User: What surface does this 63-residue minibinder cover on TusD, a sulfurtransferase complex subunit from Buchnera aphidicola?

Target: MIYTIIIKGSSCGTENSLSALFFSRALICKNKHKIKSIFFVSDGVLNANKFISPEINEYNLKKKWSIFSLTNKVKLNVCFSAALRRGIIGIKETCNIKILEGNLDIFFKISSLEKLSRHIKISDRVIQF

Starting binder: GPPKFDIDPRDPDSREFMTEYLRLVVEENRRMGGRELPLLRQMKRIFESIHGRDVLEEALRQI

In silico complex, binder last:
């Protein structure tokens, strides 16, 4: 089956993003299922902030998502409008606000809700965290 | 709020991968020490909401 995974939970204050990571690992473990897209929306876009510093006893969830993406060739999509509203700034936005560096982690890609809609259309299941 | 899964519990493929999901979380919890972490607690709630307590307890005995 082909899955699209939507993540609404932030990197902290909830287990939702960490739960989604373990779900995604289990899903691809035996090559029976494929992940078309992991899509961060709403507060979930905060997972893509490269300046987040977890406490000593917390997971570095951004790092874990980056390793998962690289190892499994799964794109980490970040909703453009949700990112902008929450101060997640990609390279294109740095020119408009005269800053030297955005805070979007390099393994995360700004994407549109139109792209999410296309990924949902071709997926057998959509799971929301 | 908690994650909402629209998973049909009658789908045998869903039960197989949900059991693998539970296994990975239990193994991670063991790696982090003997105390039940919030991650495992949430996973047990998700699994139970889909498959029921008896299926959860049987799966935990096998892991």
């Amino acid at each position: 089956m082909i899955y699209t995974i939507i993540i609404k939970g932030s990197s902290c204050g909830t287990e939702n993003s960490l739960s989604a990571l373990f779900f995604s690992r289990a899903l691809i473990c035996k090559n029976k299922h494929k992940i078309k897209s992991i899509f961060f929306v709403s507060d979930g876009v905060l997972n893509a902030n490269k300046f987040i510093s977890p406490e000593i006893n917390e997971y570095n969830l951004k790092k874990k998502w980056s390793i998962f993406s690289l190892t499994n060739k799964v794109k980490l999509n970040v909703c453009f409008s949700a990112a902008l509203r929450r101060g997640i700034i990609g390279i294109k936005e740095t020119c408009n606000i005269k800053i030297l560096e955005g805070n979007l982690d390099i393994f995360f890609k700004i994407s549109s809700l139109e792209k999410l809609s296309r990924h949902i259309k071709i997926s057998d299941r959509v799971i929301q965290f | 709020g908690p994650p909402k899964f629209d998973i049909d519990p009658r789908d045998p493929d869903s039960r197989e991968f949900m059991t693998e999901y539970l296994r990975l979380v239990v193994e991670e919890n063991r790696r982090m020490g003997g105390r039940e972490l919030p991650l495992l607690r949430q996973m047990k709630r998700i699994f139970e909401s889909i498959h029921g307590r008896d299926v959860l307890e049987e799966a935990l005995r096998q892991i």

Advisor: It covers a target helix bearing Ser19, Phe22, Phe23 and Ala26, and a strand running from Arg125 to Phe129. Two binder helices meet the target helix, while the binder's opening loop follows the strand. All structures and outcomes here are computed, not measured, and real binding may differ.

User: What happens with phenylalanine 5 to tryptophan plus leucine 24 to glutamine in the binder?

Advisor: Phe5, in the loop, rests against target Phe23, Ile127 and Phe129; Leu24, in the first helix, meets target Arg25 and Ala26. The pair is predicted to diminish binding and is dropped. The variant cannot be placed reliably on the target, so contacts cannot show which edit is responsible.

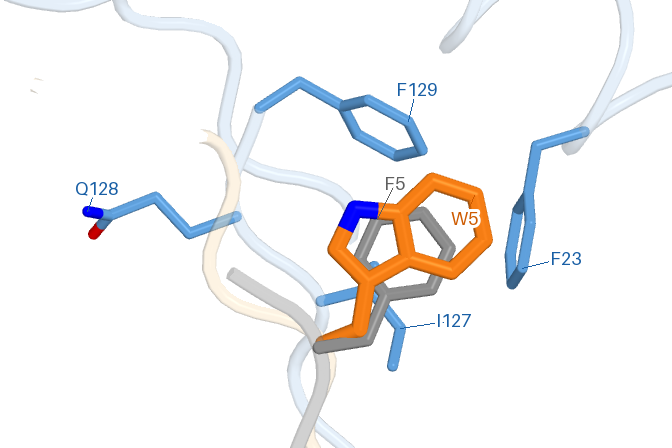
Phenylalanine 5 to tryptophan, with the old side chain gray, the new one orange, and target Phe23, Ile127, Gln128 and Phe129 blue. Here and below, any dashes link polar atoms that lie close in one sampled model; the text counts only contacts that most of the models share.

User: And methionine 43 to valine?

Advisor: Met43, in the second helix, has no consistent target partner. The modelled interface improves greatly, making this the best design so far. Val43 only grazes target Ser19, while binder Ile7 gains target Phe23 and binder Ser14 loses its hydrogen bond to target Arg125. A shorter side chain may let the helix settle, though the contacts explain little.

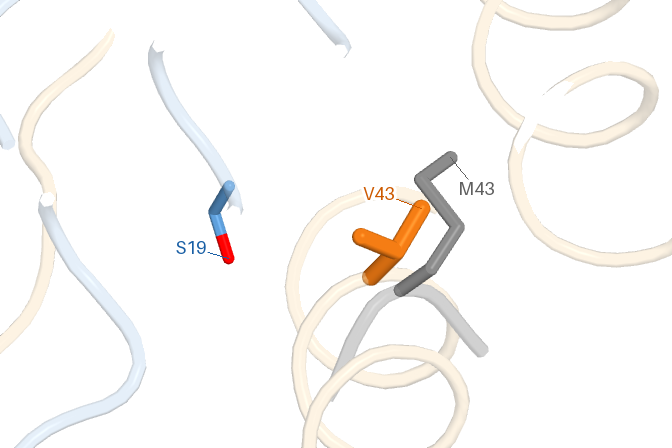
Methionine 43 to valine, beside target Ser19.

User: What about serine 14 to glutamate with glutamine 42 to histidine?

Advisor: Ser14, in the first helix, now just brushes target Arg125. Gln42, in the second, contacts target Glu15 and hydrogen-bonds to Asn16 and Ser19. Together the edits are predicted to boost binding greatly, and both are kept.

Glu14 forms a salt bridge with target Arg125, hydrogen-bonds to Tyr3 and touches Met1, while His42 retains only target Glu15. Binder Asp6 engages target Arg125 as binder Asp11 lets go, and binder Asp13 pairs with target Lys32. Acids plausibly suit these basic residues, but neither edit can be credited alone.

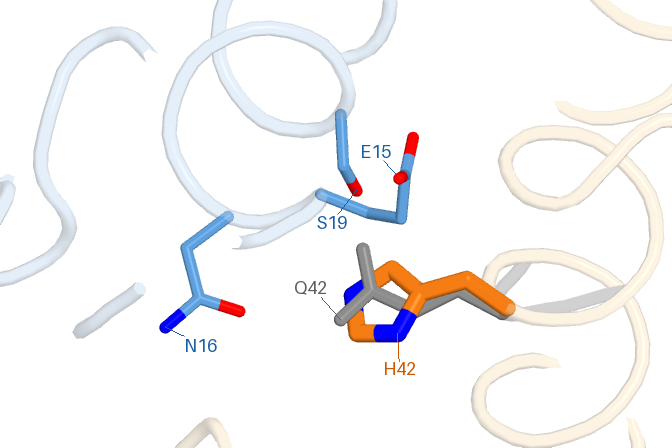
Glutamine 42 to histidine, with target Glu15, Asn16 and Ser19.

User: How does aspartate 6 to leucine fare?

Advisor: This loop aspartate lies against target Arg125 and hydrogen-bonds to it through the backbone. The edit is predicted to be very harmful, so Asp6 stays. Leucine keeps the backbone bond but loses the packing, and binder Met18 loses target Phe23. A greasy side chain probably suits the arginine's surroundings less than an acid does.

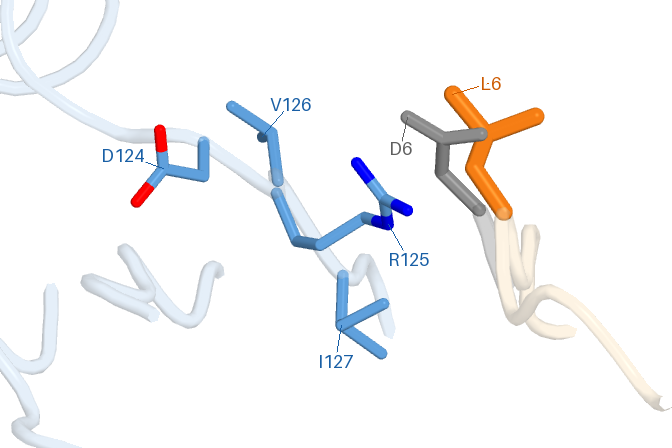
Aspartate 6 to leucine, alongside target Asp124 through Ile127.

User: Glutamate 16 to tryptophan?

Advisor: From the first helix, Glu16 forms salt bridges with target Lys30 and Lys32. Predicted binding hardly moves, and such neutral variants are not carried forward. Tryptophan leans on target Cys29 and Lys30, perhaps making up in packing what it loses in charge pairing.

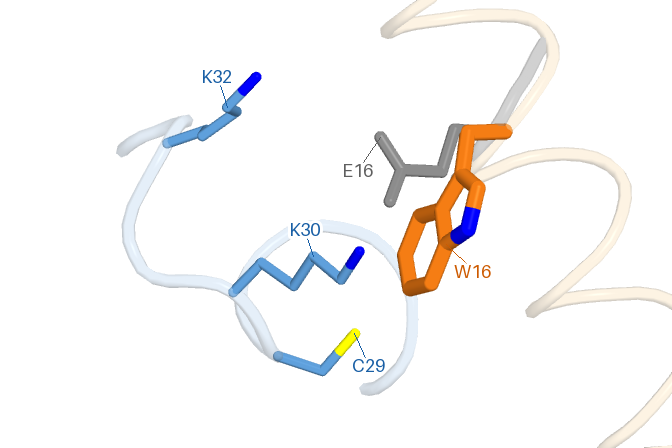
Glutamate 16 to tryptophan, near target Cys29, Lys30 and Lys32.

User: What does phenylalanine 17 to tryptophan do?

Advisor: Phe17, also in the first helix, sits among target Tyr3, Phe23 and Leu27. The modelled interface deteriorates sharply, and the edit is discarded. Tryptophan trades those partners for target His33, and binder Glu14 loses its bond to target Tyr3. The larger ring likely does not fit this hydrophobic patch.

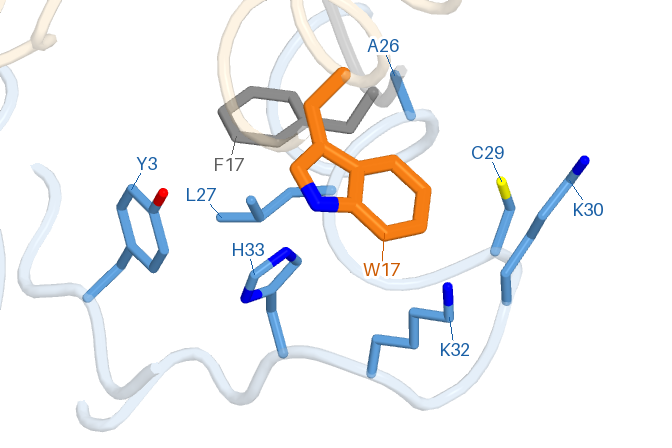
Phenylalanine 17 to tryptophan, with target residues including Tyr3, Leu27 and His33.

User: And valine 43 to aspartate?

Advisor: Val43 has only glancing contact with target Ser19. The edit is predicted to be harmless, without any gain. Aspartate hydrogen-bonds to that serine, while binder Tyr21 loses its bond to the serine's backbone. Since valine and aspartate do similarly, shortness may matter more here than polarity.

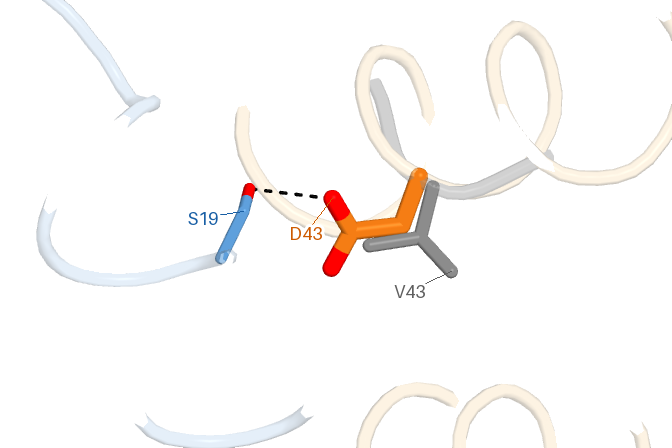
Valine 43 to aspartate, next to target Ser19.

User: What about lysine 4 to alanine?

Advisor: Lys4, in the loop, shares a backbone-to-backbone hydrogen bond with target Gln128. The modelled interface holds steady. Alanine makes the same bond, which presumably does not need the lysine side chain.

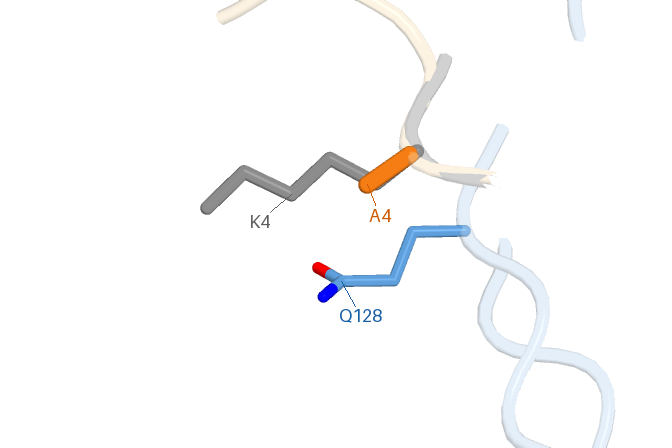
Lysine 4 to alanine, opposite target Gln128.

User: Aspartate 11 to asparagine?

Advisor: This loop residue skims target Met1. Removing its charge is predicted to be harmless. Asparagine lightly meets target Met1 and Arg125, suggesting a peripheral position.

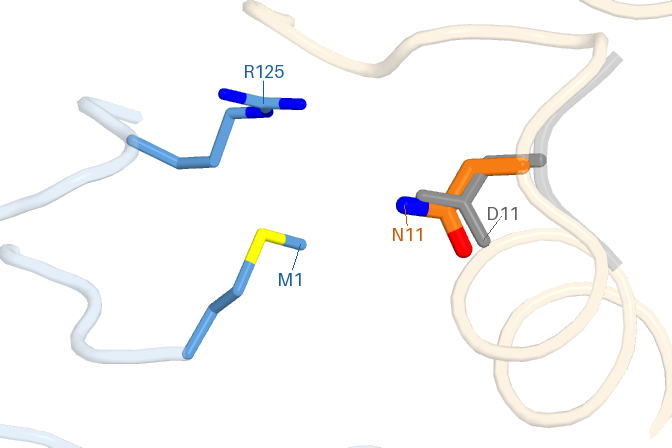
Aspartate 11 to asparagine, near target Met1 and Arg125.

User: How does glutamate 14 to valine compare?

Advisor: Glu14 engages target Met1, Tyr3 and Arg125. Predicted binding stays level with the best design so far. Valine scarcely reaches target Arg125, but binder Asp11 regains its salt bridge there, so a neighbouring acid may compensate.

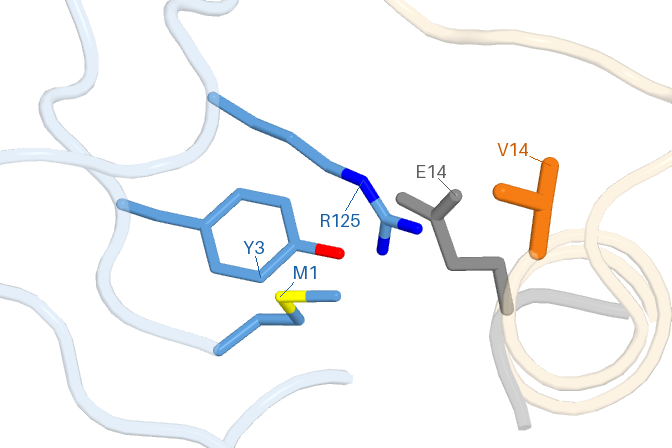
Glutamate 14 to valine, with target Met1, Tyr3 and Arg125.

User: And aspartate 8 to glutamate?

Advisor: Asp8, in the loop, makes faint contact with target Arg125. No real change in binding is predicted. Glutamate's contact is equally faint, so the extra length apparently adds nothing.

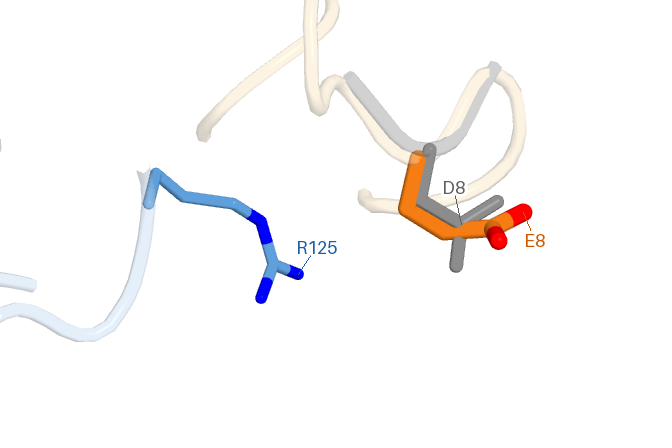
Aspartate 8 to glutamate, beside target Arg125.

User: What comes of histidine 42 to phenylalanine?

Advisor: His42 rests against target Glu15. The swap is predicted to be neither helpful nor harmful. Phenylalanine also reaches target Asn16 and Ser19, but covering polar residues with a nonpolar ring may bring little benefit.

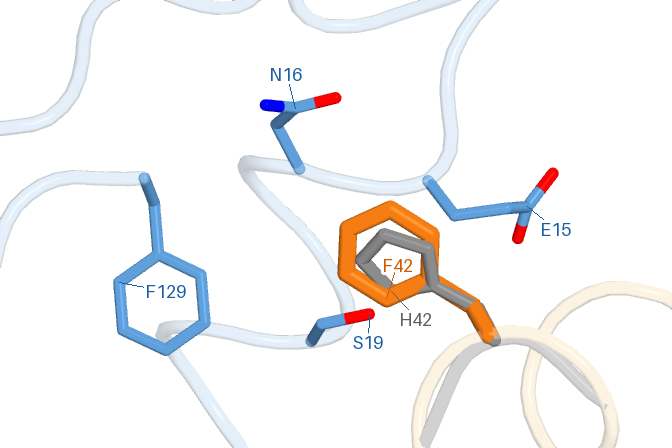
Histidine 42 to phenylalanine, with target Glu15, Asn16, Ser19 and Phe129.

User: Proline 38 to histidine together with leucine 39 to glutamine?

Advisor: In the second helix, Pro38 meets target Glu15, and Leu39 covers target Leu18, Ser19 and Phe22. This variant is predicted to diminish binding severely and is set aside. His38 keeps its partner, whereas Gln39 hydrogen-bonds to target Ser19 but loses Phe22. A polar amide may suit that largely hydrophobic spot poorly, though this variant cannot separate the edits.

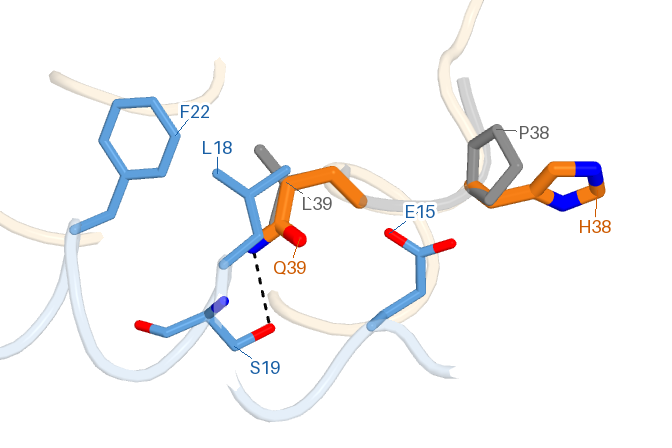
Proline 38 to histidine and leucine 39 to glutamine, with target Glu15, Leu18, Ser19 and Phe22.

User: What does phenylalanine 17 to leucine do?

Advisor: Phe17 still contacts target Tyr3, Phe23 and Leu27. The edit is predicted to be helpful and joins the best design so far. Leucine holds those partners and adds target Ala26 and His33. Given tryptophan's result, a smaller, flexible hydrophobic side chain seems to nestle in better than a broad ring.

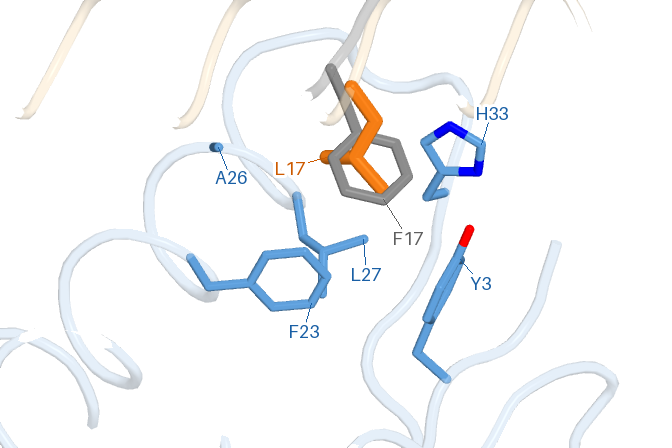
Phenylalanine 17 to leucine, among target Tyr3, Phe23, Ala26, Leu27 and His33.

User: How about glutamate 28 to phenylalanine with leucine 39 to valine?

Advisor: Glu28, in the first helix, touches target Phe22 and hydrogen-bonds to Tyr59; Leu39 spans target Leu18, Ser19 and Phe22. The modelled interface is about as good as before. Phe28 contacts both target rings without the hydrogen bond, and Val39 loses target Phe22. Glutamine lost it too, so staying nonpolar may be what counts, or Phe28 may compensate.

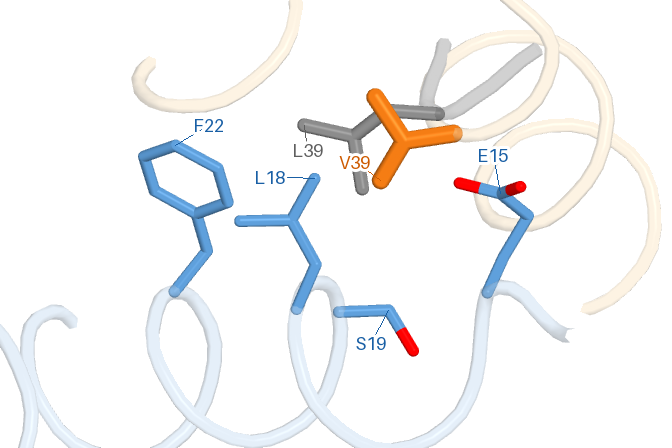
Leucine 39 to valine, near target Glu15, Leu18, Ser19 and Phe22.

User: Glutamate 16 to tyrosine?

Advisor: Glu16 now pairs with target Lys32. Predicted binding is essentially unchanged. Tyrosine lies against target Lys30 instead, again suggesting that this salt bridge is replaceable.

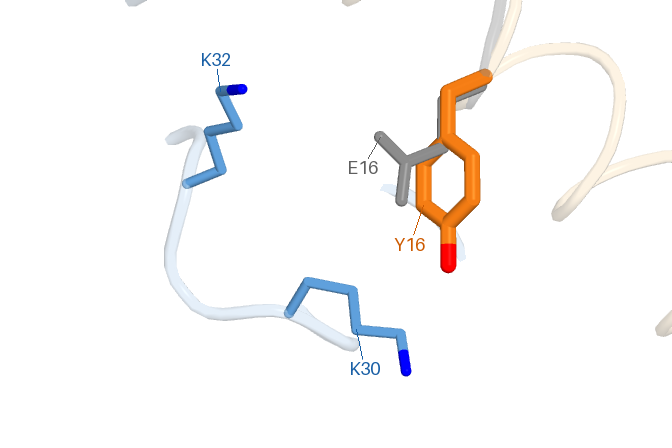
Glutamate 16 to tyrosine, beside target Lys30 and Lys32.

User: And glutamate 20 to lysine?

Advisor: Glu20, in the first helix, lies along target Ala26, Cys29 and Lys30. Reversing its charge is predicted to be harmless. Lysine retains target Ala26 and Cys29, so the side chain's hydrocarbon stretch probably matters more than its tip.

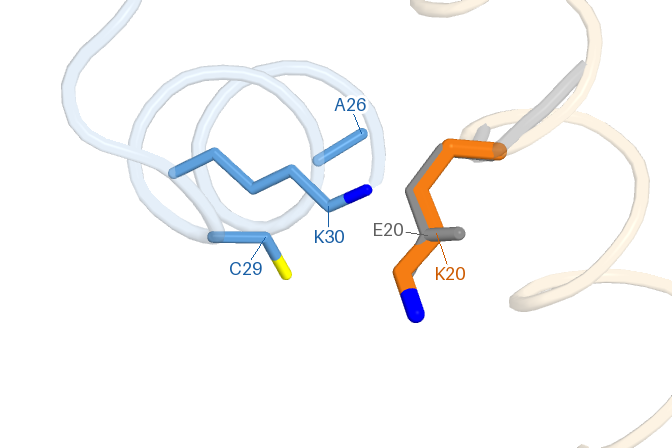
Glutamate 20 to lysine, with target Ala26, Cys29 and Lys30.

User: What about leucine 24 to arginine?

Advisor: Leu24 contacts target Arg25 and Ala26. The modelled interface neither improves nor deteriorates. Arginine keeps both partners, its long stem perhaps standing in for leucine.

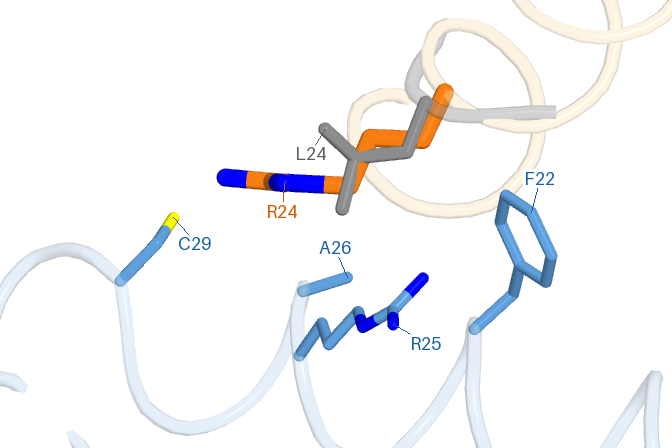
Leucine 24 to arginine, near target Phe22, Arg25, Ala26 and Cys29.

User: Aspartate 13 to serine plus proline 38 to histidine?

Advisor: Asp13, in the first helix, forms a salt bridge with target Lys32, and Pro38 touches target Glu15. The combination is predicted to be harmless. Ser13 gives up the bridge and brushes target His33, while His38 keeps target Glu15. Tolerance of His38 here points to Gln39 as the likelier cause of the earlier loss.

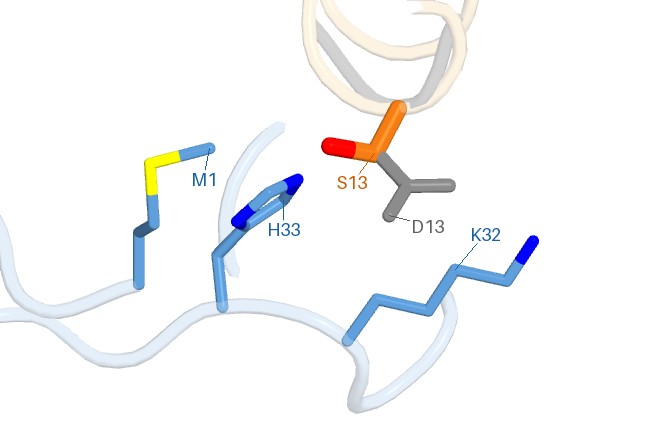
Aspartate 13 to serine, with target Met1, Lys32 and His33.

User: Which design comes out best overall?

Advisor: It combines serine 14 to glutamate, phenylalanine 17 to leucine, glutamine 42 to histidine and methionine 43 to valine. Its interface is confidently modelled, and the edits together are predicted to boost binding greatly over the start.

Final binder: GPPKFDIDPRDPDERELMTEYLRLVVEENRRMGGRELPLLRHVKRIFESIHGRDVLEEALRQI

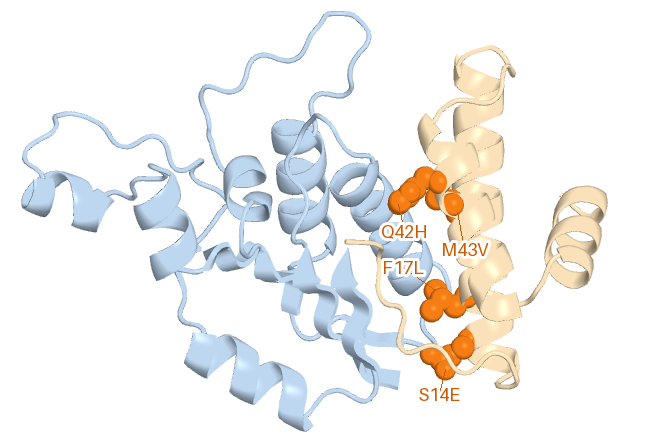
The final complex, with the target pale blue, the binder pale orange and side chains differing from the start as orange spheres.

User: So what does this target want from a binder?

Advisor: The predictions favor a well-fitted hydrophobic centre: binder Leu17 among target Tyr3, Phe23 and Leu27, and probably a nonpolar residue at binder position 39 beside target Leu18. Binder Phe5, Tyr21 and Val25 also cover the target's phenylalanines, though no variant isolates their contributions. Around that centre, the predictions favor aspartate at binder position 6, next to target Arg125, and a short side chain at 43.

Binder positions 4, 8, 11, 13, 14, 16, 20, 28 and 42 accept alternatives, and extra contacts alone do not ensure a predicted gain. The choices to avoid are tryptophan at 17, leucine at 6, methionine at 43, probably glutamine at 39, and tryptophan at 5 combined with glutamine at 24.